Side-chain changes in a nanobody against a bacterial CULT domain

The surface this nanobody covers is a patch of short strands and loops on a CULT domain-containing protein from a Gammaproteobacteria bacterium. Small hydrophobic and aromatic side chains lie there among exposed backbone and several charged residues. All structures here are predicted, and every effect on binding is a computed judgement of the modelled interface, with nothing measured.

Target sequence: MADVLDKTTRETLDPKLKDLIEPSDRPRKGYLYCATCEHVIGHVADRIEVMGAHEHAMTNPYGVTHRFACYAEAPGVDVHGGPNAADTWFPGFSWRLAYCEGCGRHMGWVFERATDSFCGLIVSQIRTE

Starting nanobody: QVQLVESGGGLVQPGGSLRLSCAASGFTISKNIMGWYRQAPGKQRELVARFLFRGLADYADSVKGRFTISGDNAKNTVYLQMNSLKPEDTAVYYCNARVKRRGFRFRKEDYWGQGTQVTVSS

Folding the sequences together gives this model.
Amino acid sequence: MADVLDKTTRETLDPKLKDLIEPSDRPRKGYLYCATCEHVIGHVADRIEVMGAHEHAMTNPYGVTHRFACYAEAPGVDVHGGPNAADTWFPGFSWRLAYCEGCGRHMGWVFERATDSFCGLIVSQIRTE
Amino acid sequence: QVQLVESGGGLVQPGGSLRLSCAASGFTISKNIMGWYRQAPGKQRELVARFLFRGLADYADSVKGRFTISGDNAKNTVYLQMNSLKPEDTAVYYCNARVKRRGFRFRKEDYWGQGTQVTVSS
């Protein structure tokens, strides 16, 4: 029937396409997902230590304790509101609330100062795998 | 100033192919989240394909295996290769960029192109 000539990949049709970026079929290991809507939030490779630990348990002024892990990047969250310096758990950092881009669930906080920032992701709001 | 300009839409027969282009200016596509959405008359805008971070991409179930998102960093352009087109793919296709604000990498703003019409009919 039809021979091979008409069934080429894009990469073989046009040499200029060699600079194209294509999605990988690699396993989705290390990704973090919103526990509510499964939106992709981040990746374990971005986990960092802040004040000597990757994970913290901190209590807010209302007596609620949050357990969260720290990340240098969290592409799947969005931040709302202006920075707050009050009641910060990390001296020198202001904070903003961070929400899942997929469903709006509260995911944690972005902590910022002039030269540096990180995200605290609430462990119970994240699924791995 | 951020701009997204789509091109490549048109009329095509069922089973045909089209490649959409989204030329970006004012930011670098490799450092931001890029995607394609579509909106058919009377329907809500829906995700078609989106680059995620670290080499992952999302596709709507209805287009998996038929559509491929790709990019060309040298041209700062994102593509949507659409194969095996069906009448149900008829819609206005929009390029989307979620661009990090300068100096504030956790805050993003959405930008949309003007849209390009894709019509699949005999």

Numbering runs sequentially along each chain and follows no antibody scheme. At the start, the binder's CDR2 lies across target Y31, V40 and H43, its CDR3 reaches the target's 72–77 stretch and the strand around F118, and its framework touches target L20, I21 and P23. Each design is made from, and compared with, the best design so far.

L52→F + A57→I, both in CDR2, outperforms the starting design in silico. The leucine touched only target V40, whereas the phenylalanine also reaches P75, plausibly bridging two hydrophobic spots. Binder residue 57 moves from target P23 to I21. The pose shifts, costing framework contacts with I21, while binder R98 gains a hydrogen bond to the backbone of target P75. Both changes are carried forward, their separate contributions unknown.

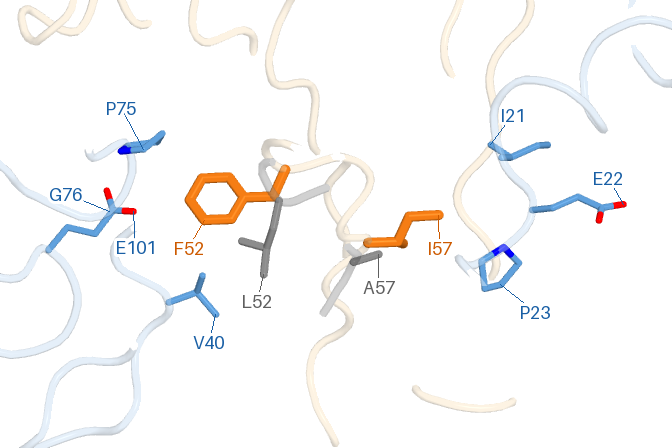
L52→F + A57→I near target I21, P23, V40 and P75, with old side chains gray, new ones orange and target residues blue. Dashes in these pictures mark polar contacts in a single prediction; a bond that most other predictions lack is treated as absent in the text.

F51→A + R105→F ranks lower. In CDR2, alanine gives up the ring's contact with target I21. In CDR3, phenylalanine leaves target E73 for D116 and S117, polar company that probably suits arginine better. The shifted pose also separates binder F52 from target P75, and both changes are dropped.

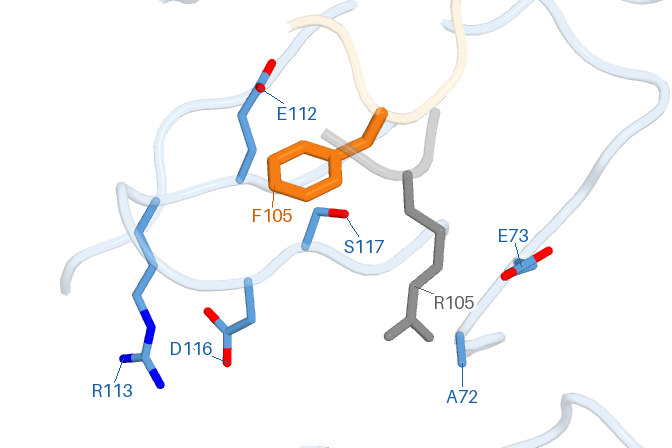
R105→F beside target E73, D116 and S117.

With F53→Y + K108→F, predicted binding is essentially unchanged. The new hydroxyl in CDR2 allows hydrogen bonds to target D46 and the H43 backbone, though contact with V40 goes. In CDR3, residue 108 trades a salt bridge with target D78 for packing on P75, and binder R98 picks up D78 instead. Gains and losses may cancel, and the pair is not kept.

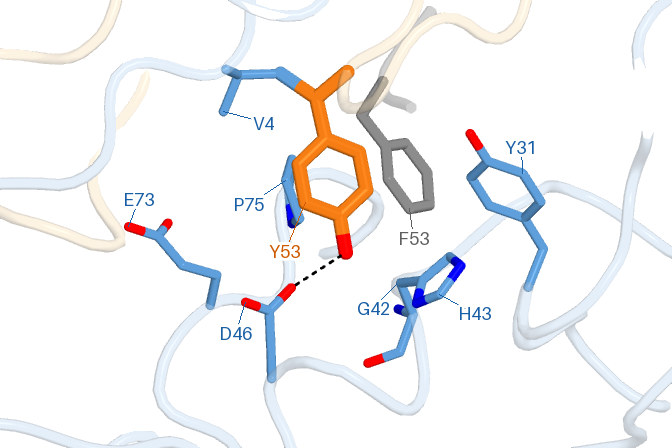
F53→Y among target Y31, G42, H43, D46 and P75.

F52→I + F106→P is strongly disfavored by the calculation, which cannot place the binder reliably. Binder F106 had nestled among target A72, E73, A74, V110, S117, F118 and C119. Proline can hardly fill that space and constrains the CDR3 backbone, while isoleucine may not span target V40 and P75 as F52 did. Either could be responsible.

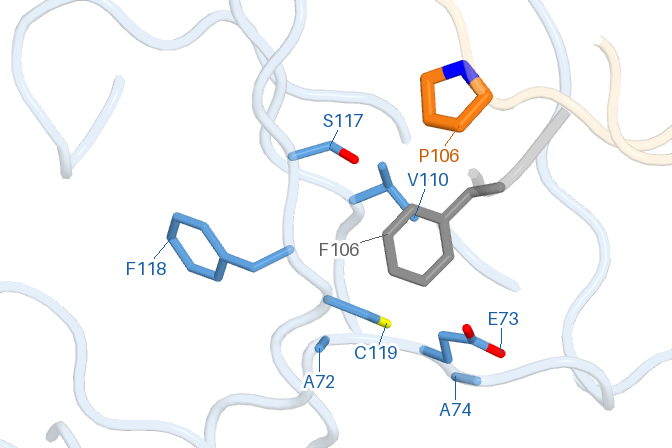
F106→P laid onto the earlier design's pose, with target A74, V110, F118 and C119.

K108→F + D110→N ranks higher and becomes the best design so far. Again the ring settles on target P75, and binder R98 takes over the salt bridge to D78, also bonding to the V77 backbone and lying against E101. Binder D110 had no stable contact, and the asparagine only grazes target D78. Removing a negative charge near that aspartate may help. K108→F brought no net gain alongside F53→Y, so its partner change seems to matter.

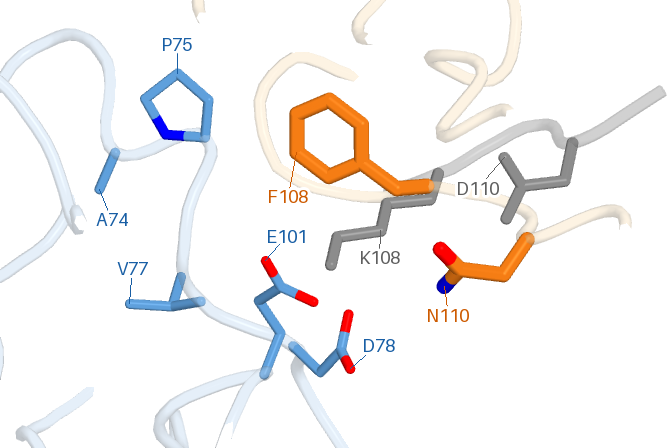
K108→F + D110→N near target P75, V77, D78 and E101.

I29→M + L56→M underperforms in silico. Residue 29, in CDR1, stays clear of the target in both forms. Binder L56 lay against target R28, Y31 and V40 and made a backbone hydrogen bond to Y31; methionine retains only the packing on Y31 and V40. Binder R54 also slips off Y31, so a looser hold on that tyrosine is a reasonable explanation.

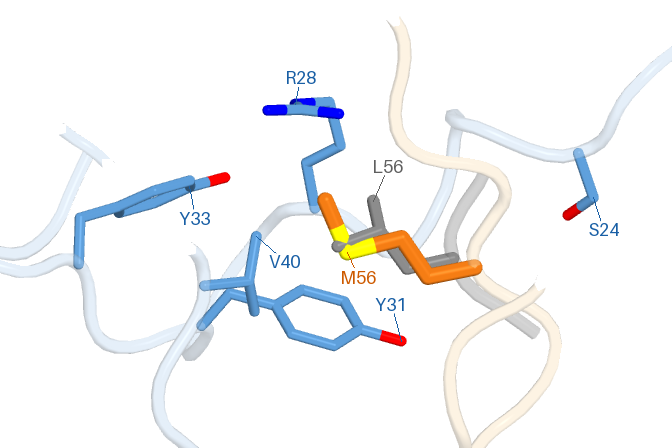
L56→M beside target R28, Y31 and V40.

Predicted binding is sharply reduced by F53→K + R54→V, and no dependable pose emerges. Binder R54 had rested on target Y31 and H43 and formed a salt bridge with D46, which a short, uncharged valine cannot reproduce. Lysine meanwhile puts a charge where a ring covered target G42, H43 and P75. The two effects cannot be separated.

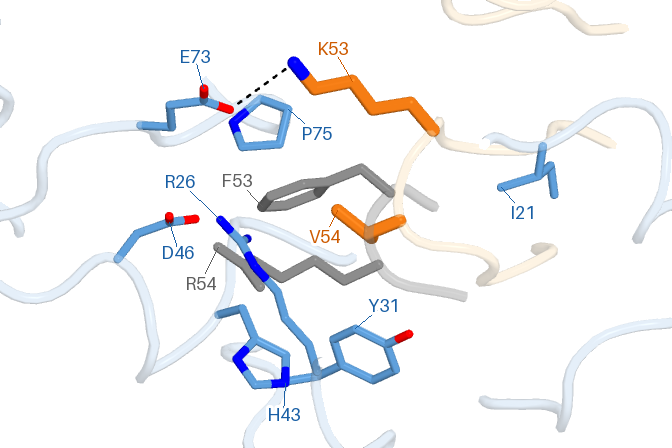
F53→K + R54→V with target Y31, H43, D46 and P75.

F53→Y + F106→Q ranks far lower. The tyrosine again bonds to target H43 and D46. Glutamine finds hydrogen bonds with target A74 and S117 but loses the ring's packing on A72, S117, F118 and C119. Since F53→Y appeared earlier in a design that held level, suspicion falls on residue 106, where polar bonds seem a poor substitute for a buried aromatic ring.

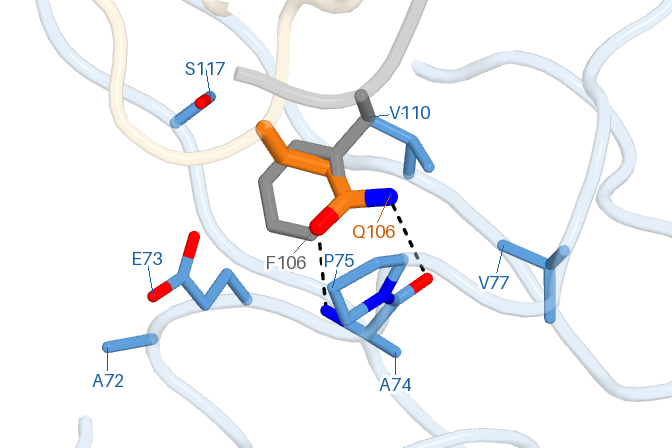
F106→Q among target E73, A74, V110 and S117.

The calculation heavily disfavors R54→N + R105→S and leaves the binder's position uncertain. Binder R54 had paired with target D46, while R105 lay along target A72 and E73 and bonded to the S117 backbone. Both replacements are short and neutral, so both loops probably lose reach and attraction to nearby acidic residues.

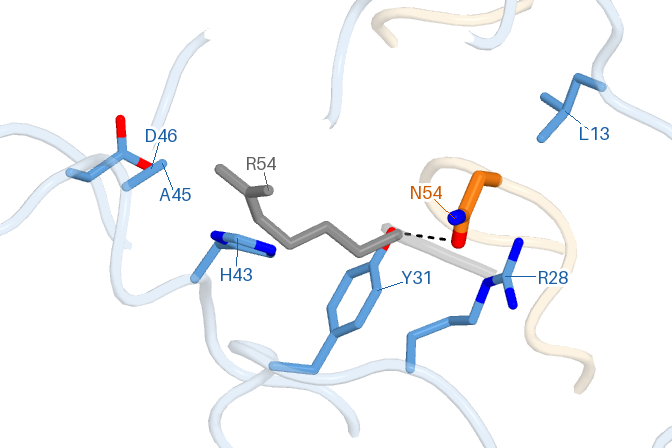
R54→N near target Y31, H43 and D46.

R50→K + F108→D underperforms by a wide margin. The arginine in CDR2 formed a salt bridge with target E101, but lysine, despite having the same charge, makes no lasting contact. Aspartate at 108 abandons target P75 and sits close to E101, where repulsion is expected. Binder F52 comes off P75 as well, so that proline loses two of its covering rings.

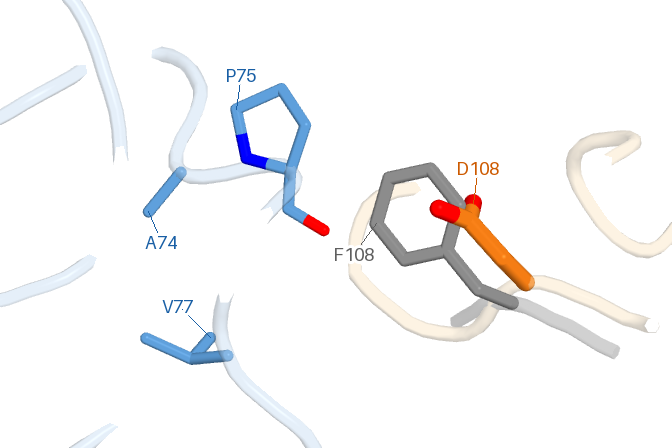
F108→D beside target A74, P75 and V77.

F52→L + F108→K, which restores two starting residues, ranks much lower. Leucine keeps target V40 but misses P75. Lysine looks well connected, touching target P75, bonding to the P75 and V77 backbone and pairing with E101. Yet binder R98 loses its V77 bond and its packing on E101, suggesting that the two basic side chains compete for one site.

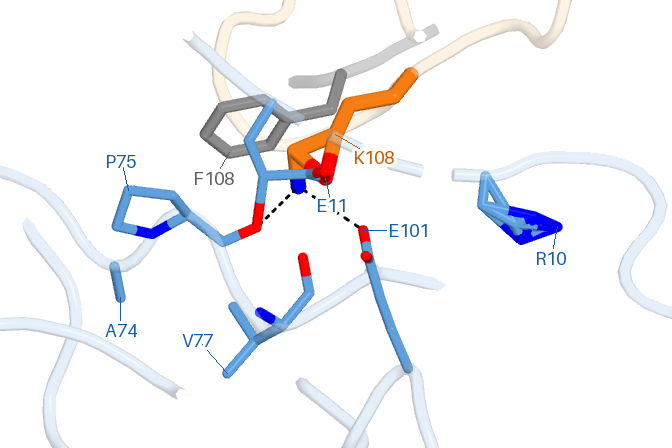
F108→K near target P75, V77 and E101.

With R54→S + Y59→H, predicted binding is greatly reduced and the model settles on no trustworthy pose. Binder Y59 had no persistent target contact, so the likelier cause is serine's inability to cover target Y31 and H43 or pair with D46. Every replacement of R54 has ended this way, though always alongside another change.

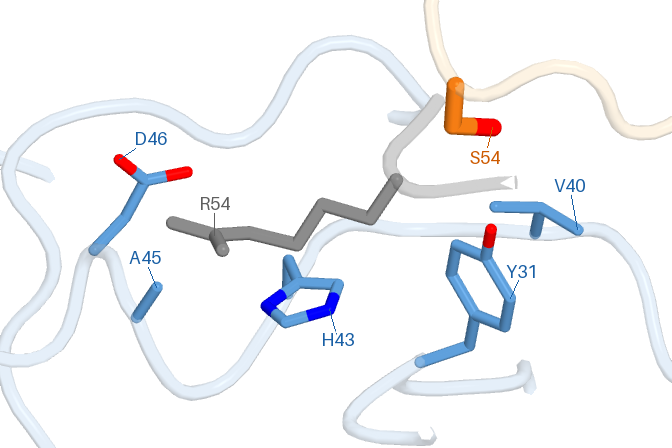
R54→S with target Y31, H43 and D46.

F53→V + R107→E is favored by the calculation, and both changes are kept. Valine gives up target G42 and H43 but preserves the P75 contact and the backbone hydrogen bond to Y31, so a ring is evidently dispensable here. In CDR3, R107 had a salt bridge with target E112 but sat near the like charge of target R96. Glutamate instead lies against R96 and pairs with it. Turning repulsion into attraction is an appealing explanation, although it is not tested alone.

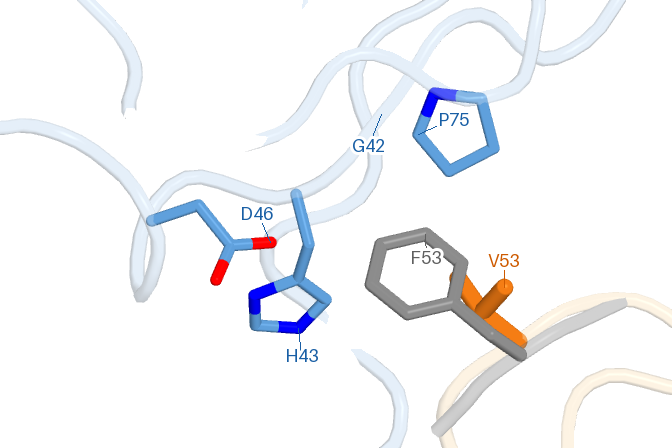
F53→V beside target G42, H43 and P75.

R98→I + F108→L ranks far below the best design so far, with no credible placement of the binder. In CDR3, R98 had tied the backbone of target P75 and V77 to the acidic D78 and E101, and isoleucine can supply none of those polar bonds. Leucine may also cover target P75 less well than phenylalanine.

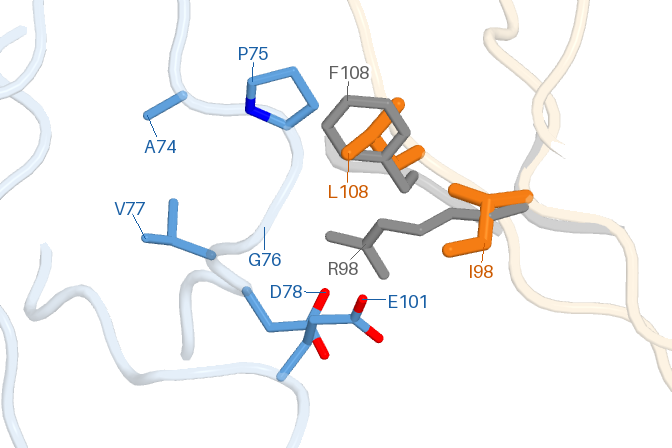
R98→I + F108→L laid onto the earlier design's pose, with target P75, V77, D78 and E101.

F52→L + R105→K underperforms in silico. Binder F52 had by now spanned target Y31, V40 and P75, and leucine holds only P75. Lysine bonds to the backbone of target A72 and S117 but lacks the arginine's salt bridge with D116. As the pose shifts, binder V53 and R54 lose their backbone bonds to target Y31, so even these conservative changes appear to loosen the fit.

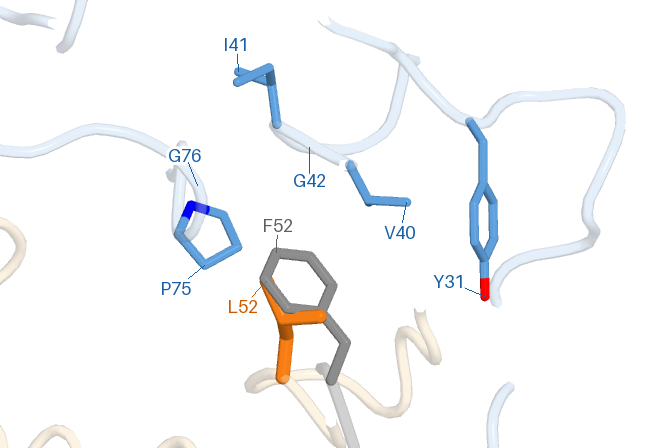
F52→L among target Y31, V40 and P75.

The best design overall carries L52→F + F53→V + A57→I + R107→E + K108→F + D110→N. It ranks far higher than the start and has a confidently predicted interface, which no longer includes target residues 20–24.

Final nanobody: QVQLVESGGGLVQPGGSLRLSCAASGFTISKNIMGWYRQAPGKQRELVARFFVRGLIDYADSVKGRFTISGDNAKNTVYLQMNSLKPEDTAVYYCNARVKRRGFRFEFENYWGQGTQVTVSS

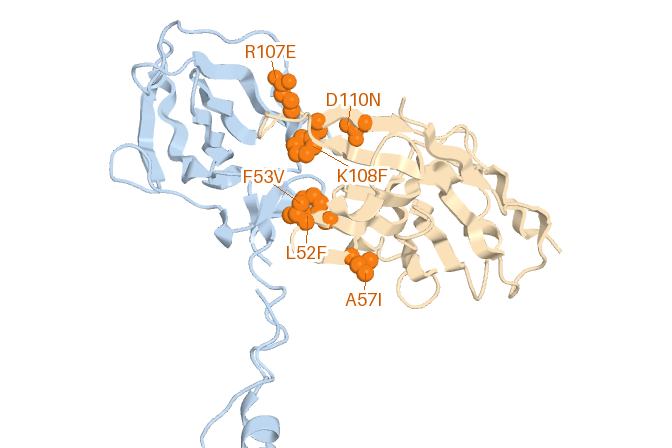
The whole final complex, with the target pale blue, the binder pale orange and side chains that differ from the start as orange spheres.

The predictions favor a binder that covers this target's hydrophobic spots with rings and meets its charges with opposite ones, though paired changes make each position's role an inference. Binder 106 wants phenylalanine against target A74, V110, F118 and C119. Phenylalanines at binder 52 and 108 cover target P75, with 52 also reaching Y31 and V40. Valine suffices at binder 53, and leucine suits 56, both keeping backbone bonds to target Y31.

Around these, the calculation favors arginines at binder 54 for target D46, at 98 for D78, E101 and the neighboring backbone, at 50 for E101, and at 105 for D116. Glutamate at binder 107 complements target R96. The changes to avoid, on these predictions, are shortening those arginines or swapping them for lysine, shrinking the ring at 52, putting a polar residue or proline at 106, and placing either charge at 108.